The target is the gamma subunit of bacterial sarcosine oxidase.

Target sequence: MPEIVLTATPALAGTDLRFGENRIRSRDDLALVSVAVPLGAEDAVKDAFARAWSIDLPGSRDSTGSDEMRALRTTPDQMMVVFPHATPDAEPVVQAALGGAAYTTDQTDVWAVLELSGPGVRAALERLCPLDLSVAAFSEGAFARTVMEHMGALILRIGADRFLLMSARSSAGSFLHAVKTSFAYTTD

Starting minibinder sequence: HLEEEPLTFQIFRDGDGPYKVRVYDEDGRLVDEDSNVNDYDLGDMELIDFWWDDDGNRHFKFLDRRYR

All structures and changes in binding described here come from computation, not experiment.

The first step makes G43F and W52V in the binder. Loop residue G43 only grazes target R145 and V147, as strand residue W52 does target E126 and R127. The pair is predicted to strengthen binding greatly and is kept. The binder shifts, and F43 lies against target W111, R145, G152, A153 and L154, while V52 makes no lasting contact. The ring probably fills a largely nonpolar patch that glycine leaves empty, although V52 may also contribute.

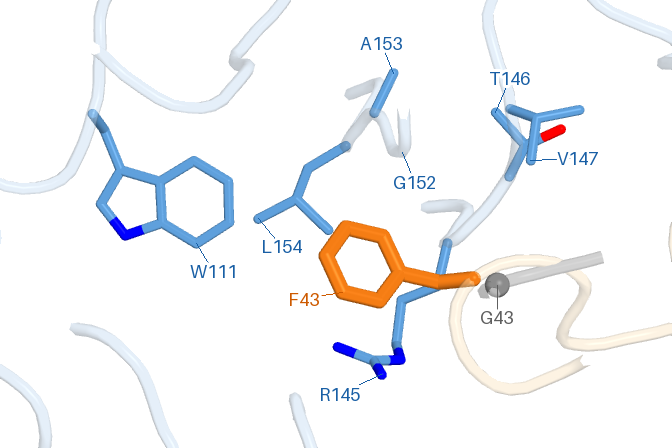
G43F beside target W111, R145 and L154, with the old side chain gray, the new one orange and target residues blue. In every panel, a dashed line is a polar contact in that particular model; the text counts only contacts that most of the models share.

Next come D41F and F50Y. In the binder, loop residue D41 forms a salt bridge with target R145, and strand residue F50 rests against target E149 and H150. Affinity is expected to fall sharply, so both substitutions are dropped. In a shifted pose, F41 meets target R61 and Y50 only brushes target R127. Losing the charge pair and the ring's packing may explain this.

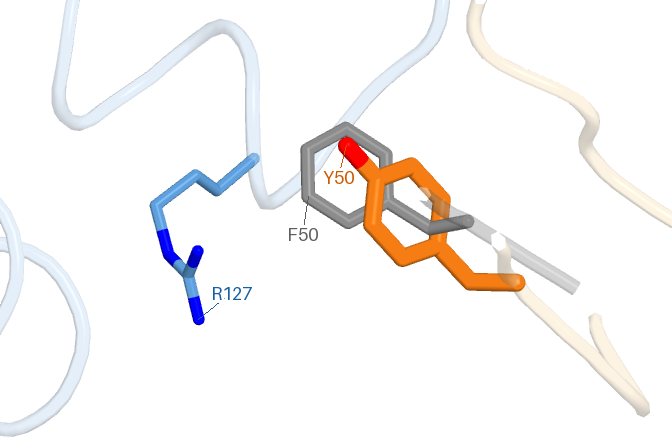
F50Y near target R127, with the old binder overlaid on the new pose.

L42W and D44A alter the same binder loop. L42 touches target P130 and T146 and bonds backbone to backbone with target R145, whose charge D44 complements. This step is predicted to destabilize the complex and is discarded. W42 reaches target P130, L131 and T146, but the pose moves and both the backbone bond and the salt bridge disappear. Added bulk seems a poor exchange for those polar links.

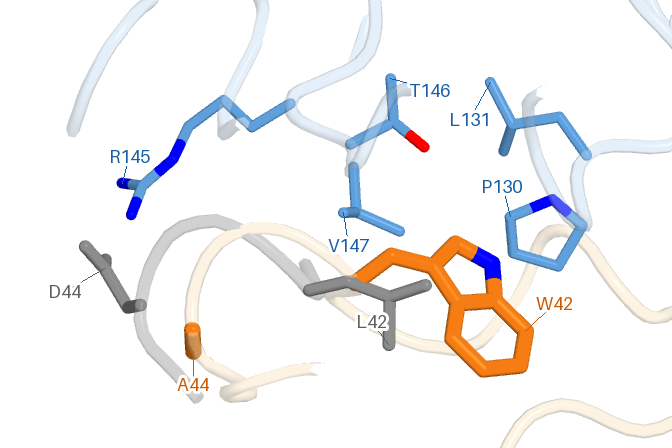
L42W and D44A among target P130, L131, R145 and T146.

The binder then receives Y19F and F43A. Loop residue Y19 hydrogen-bonds to the backbone of target E126 and touches target C129 and P130, while F43 covers the target's W111 patch. The combination is expected to hurt and is not kept. F19 sits against target P130, L131 and D132, and A43 reaches only target R145. Binder L42 also loses its backbone bond, suggesting that the ring at 43 helps seat the loop.

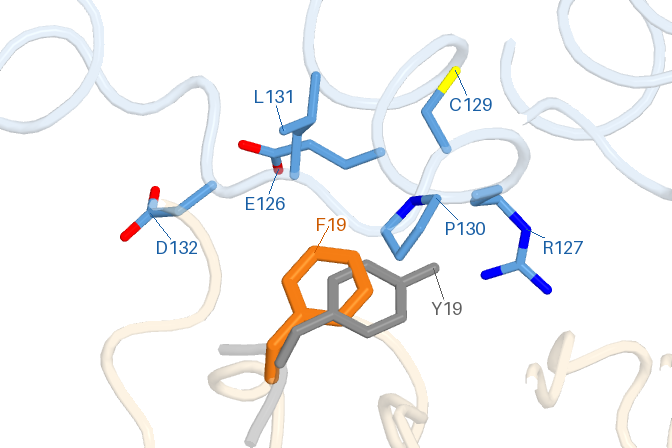
Y19F near target E126, P130, L131 and D132.

Y40K and R58K follow. Binder loop residue Y40 skims target R145. Strand residue R58 forms a salt bridge with target E149 and bonds to the backbone of target R127, despite the nearby like charge. Binding is predicted to weaken greatly, and the best design so far stands. No reliable pose emerges, so contacts cannot explain the loss, though lysine does offer fewer hydrogen-bonding options than arginine.

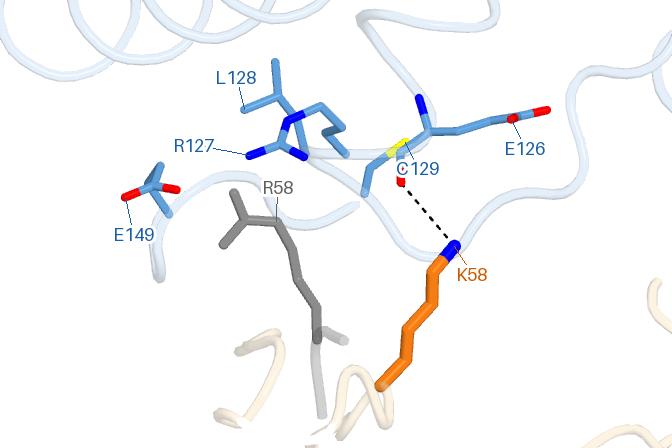
R58K with target E126, R127 and E149.

Y19W and D41G replace the binder tyrosine bonded to target E126 and the aspartate paired with target R145. They are expected to reduce affinity severely and are rejected. The binder cannot be placed with confidence. Glycine removes a charge and may loosen the loop, while tryptophan could crowd its site, but neither cause is isolated.

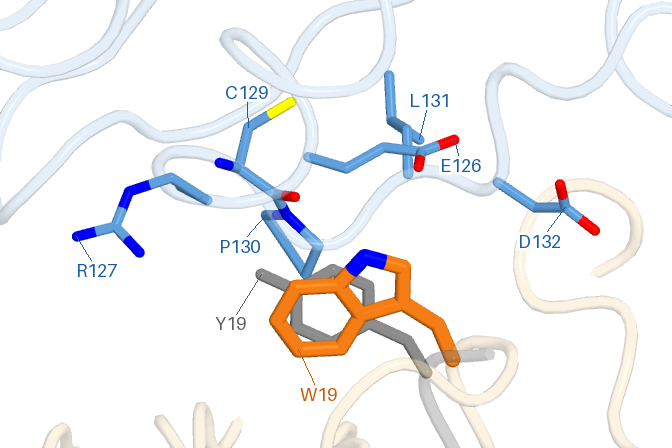
Y19W with target E126, C129, P130 and D132.

The next step combines F43M and F60L. Binder F43 occupies the target's W111 patch, and strand residue F60 contacts target P130, V147 and E149. The complex is predicted to be much less stable, so both phenylalanines stay. M43 keeps part of the patch but misses target W111 and A153, and L60 retains only target P130. Flat rings appear to cover these surfaces better than other nonpolar side chains do.

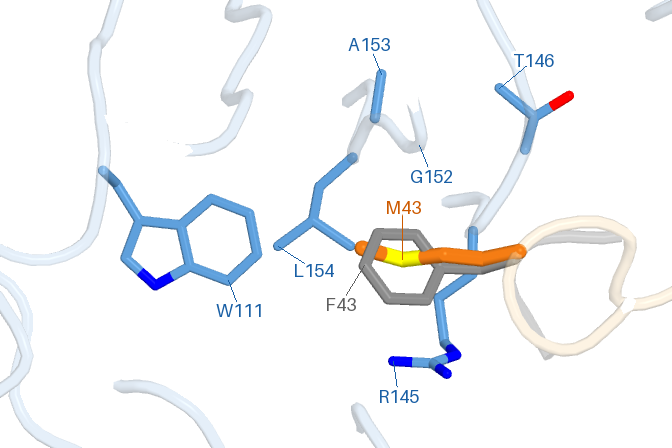
F43M beside target W111, R145, G152 and L154.

F60L is then paired with R58I, again replacing the binder ring on target P130, V147 and E149, along with the arginine linked to target R127 and E149. This is predicted to weaken binding and is set aside. I58 has no persistent partner, and L60 once more touches only target P130. Reduced reach along this strand is the likely cost.

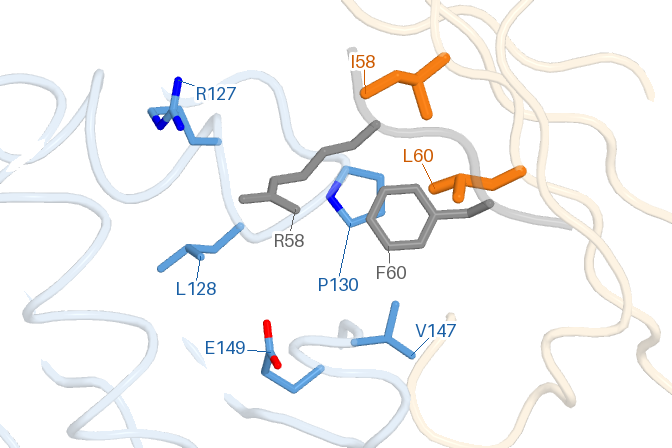
F60L and R58I near target R127, P130, V147 and E149.

Y19P and L47I change binder Y19, which contacts target E126, C129 and P130, and strand residue L47, which leans on target H150. Lower affinity is expected, and neither is retained. As the pose shifts, I47 gains backbone hydrogen bonds with target E149 and H150, but P19 scarcely reaches target D132. Losses elsewhere, including the salt bridge from binder D44 to target R145, may outweigh the gains.

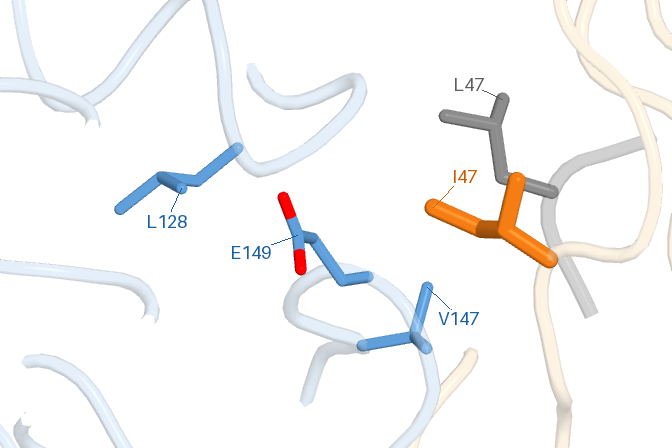
L47I near target V147 and E149, with the old binder overlaid on the new pose.

Y19T and F62L replace that same binder tyrosine, beside target E126, C129 and P130, and a strand phenylalanine touching target V147. Together they are predicted to stabilize the complex, giving a new best design so far. In the adjusted pose, T19 hydrogen-bonds to target D132 through both backbone and side chain. L62 still touches target V147, which gains a backbone bond with binder L42. A small hydroxyl-bearing residue plausibly suits the aspartate, though the credit cannot be divided between the substitutions.

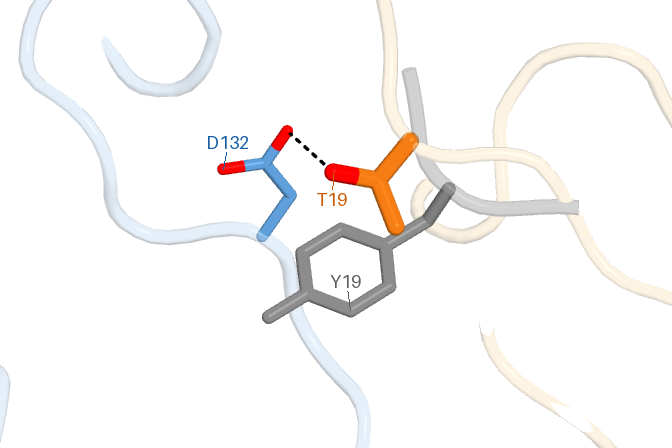
Y19T beside target D132, with the old binder overlaid on the new pose.

D41L and R58G come next. Binder D41 still pairs with target R145, while R58 now bonds to the target backbone at E126, C129, P130 and L131. The step is expected to hurt badly and is discarded. It yields no dependable pose, perhaps because neither replacement side chain can supply those polar interactions.

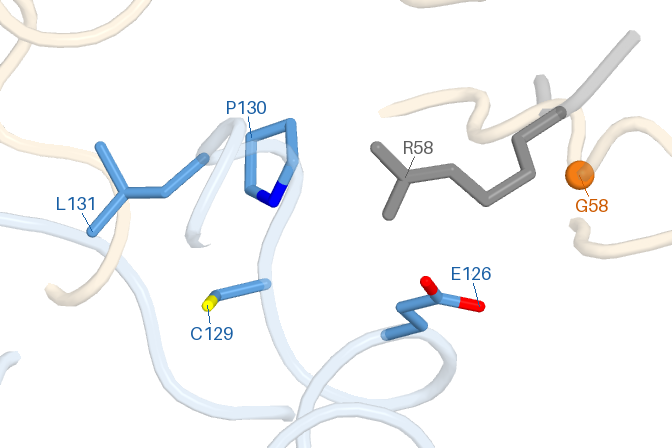
R58G near target E126, C129, P130 and L131, with the variant overlaid on the earlier design's pose.

F43A and F50A remove the binder rings resting on the target's W111 patch and on target R127, respectively. Weaker binding is predicted, and both rings are kept. A43 touches only target R145 and T146, and A50 loses steady contact. The smaller buried surface probably outweighs the polar contacts regained elsewhere.

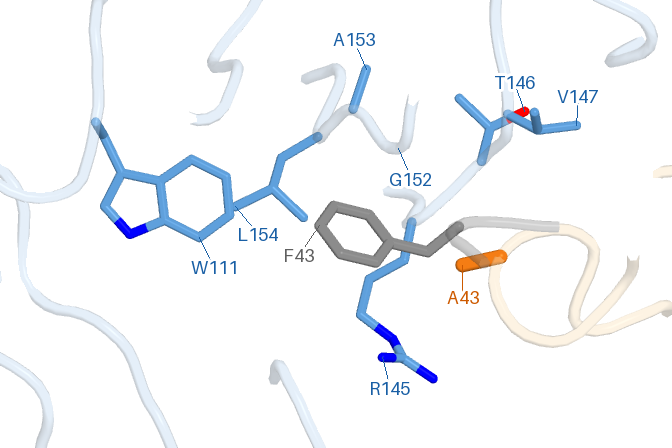
F43A beside target W111, R145, T146 and L154.

Y40D and L62F alter binder Y40, in marginal contact with target R145, and L62, which lies against target V147. They are predicted to destabilize the complex greatly and are dropped. There is no trustworthy pose to interpret. Because earlier designs accommodate F62, suspicion falls on Y40D; the tyrosine may support the binder's own loop.

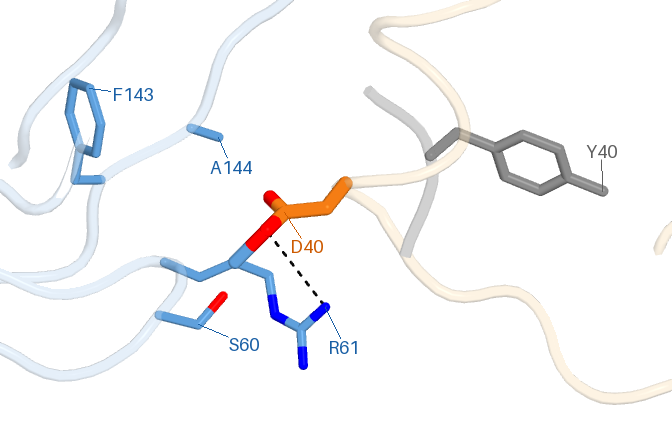
Y40D with target S60, R61, F143 and A144.

L47F and I48E change neighbors on a binder strand. L47 touches target E149 and makes backbone hydrogen bonds with it and target H150, whereas I48 has no regular target partner. The pair is expected to enhance affinity and is carried forward. F47 lies against target E149 and H150 without those bonds, and E48 stays out of contact. Binder V37 and L42 also gain contact with target L131. Broader packing may be responsible, but an indirect effect of E48 cannot be excluded.

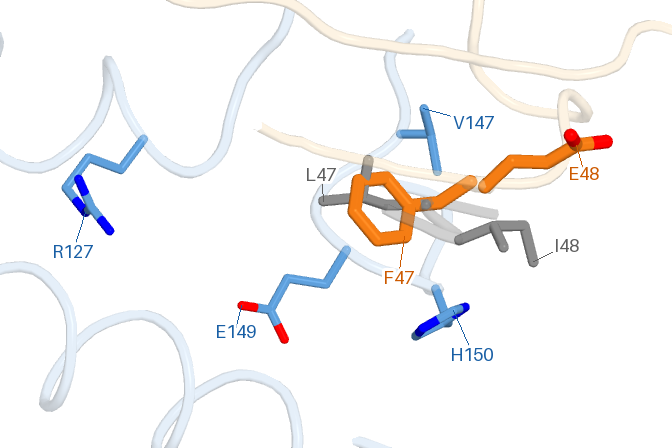
L47F and I48E near target V147, E149 and H150.

M45A and D64A replace a binder loop methionine that grazes target V147 and a strand aspartate with no stable target contact. This step is predicted to weaken binding and is not adopted. A45 settles against target V147, yet the salt bridges from binder R13 to target D132 and from binder D44 to target R145 vanish. The local contacts do not explain these losses, which suggests an indirect effect.

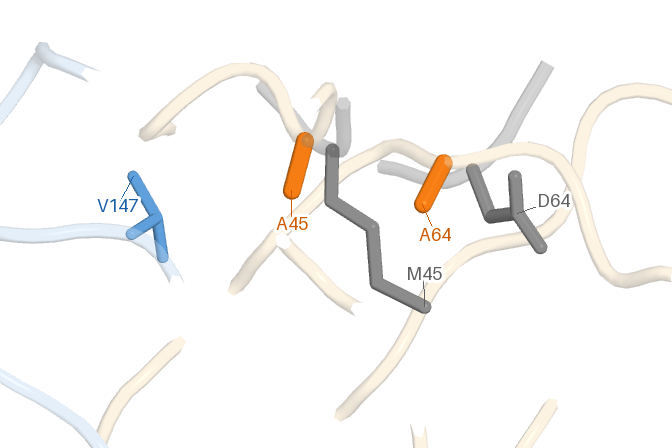
M45A and D64A with target V147.

The best design overall carries Y19T, G43F, L47F, I48E, W52V and F62L. It is predicted to bind far more strongly than the starting minibinder, and its interface is modelled with confidence.

Final sequence: HLEEEPLTFQIFRDGDGPTKVRVYDEDGRLVDEDSNVNDYDLFDMEFEDFWVDDDGNRHFKLLDRRYR

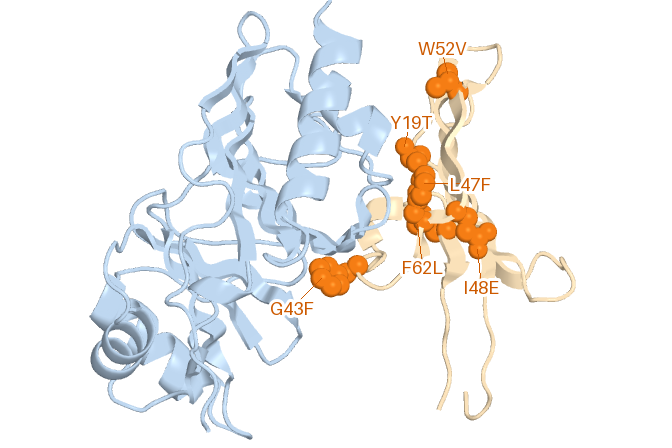
The final complex, with the target pale blue, the binder pale orange and side chains that differ from the start as orange spheres.

For this target, the predictions favor a binder with phenylalanine at 43, covering the target patch around W111 and L154, and at 60, against target P130. Binder L42 and L62 add aliphatic packing around target P130 and V147, while F47 and F50 cover target E149, H150 and R127. The favored polar partners are acidic binder residues at 41 and 44 for target R145, arginine at 58 for the target backbone around E126 and C129, and threonine at 19 beside target D132. Binder R13 and N38 also engage that aspartate, and D39 pairs with target R61, although these positions are never varied.

The predictions disfavor shrinking the binder's rings at 43 and 60, removing its charges at 41, 44 or 58, and putting a charged residue in place of Y40, despite that tyrosine's slight contact. Because all substitutions come in pairs, each preference is an inference, firmest where it recurs across different pairings.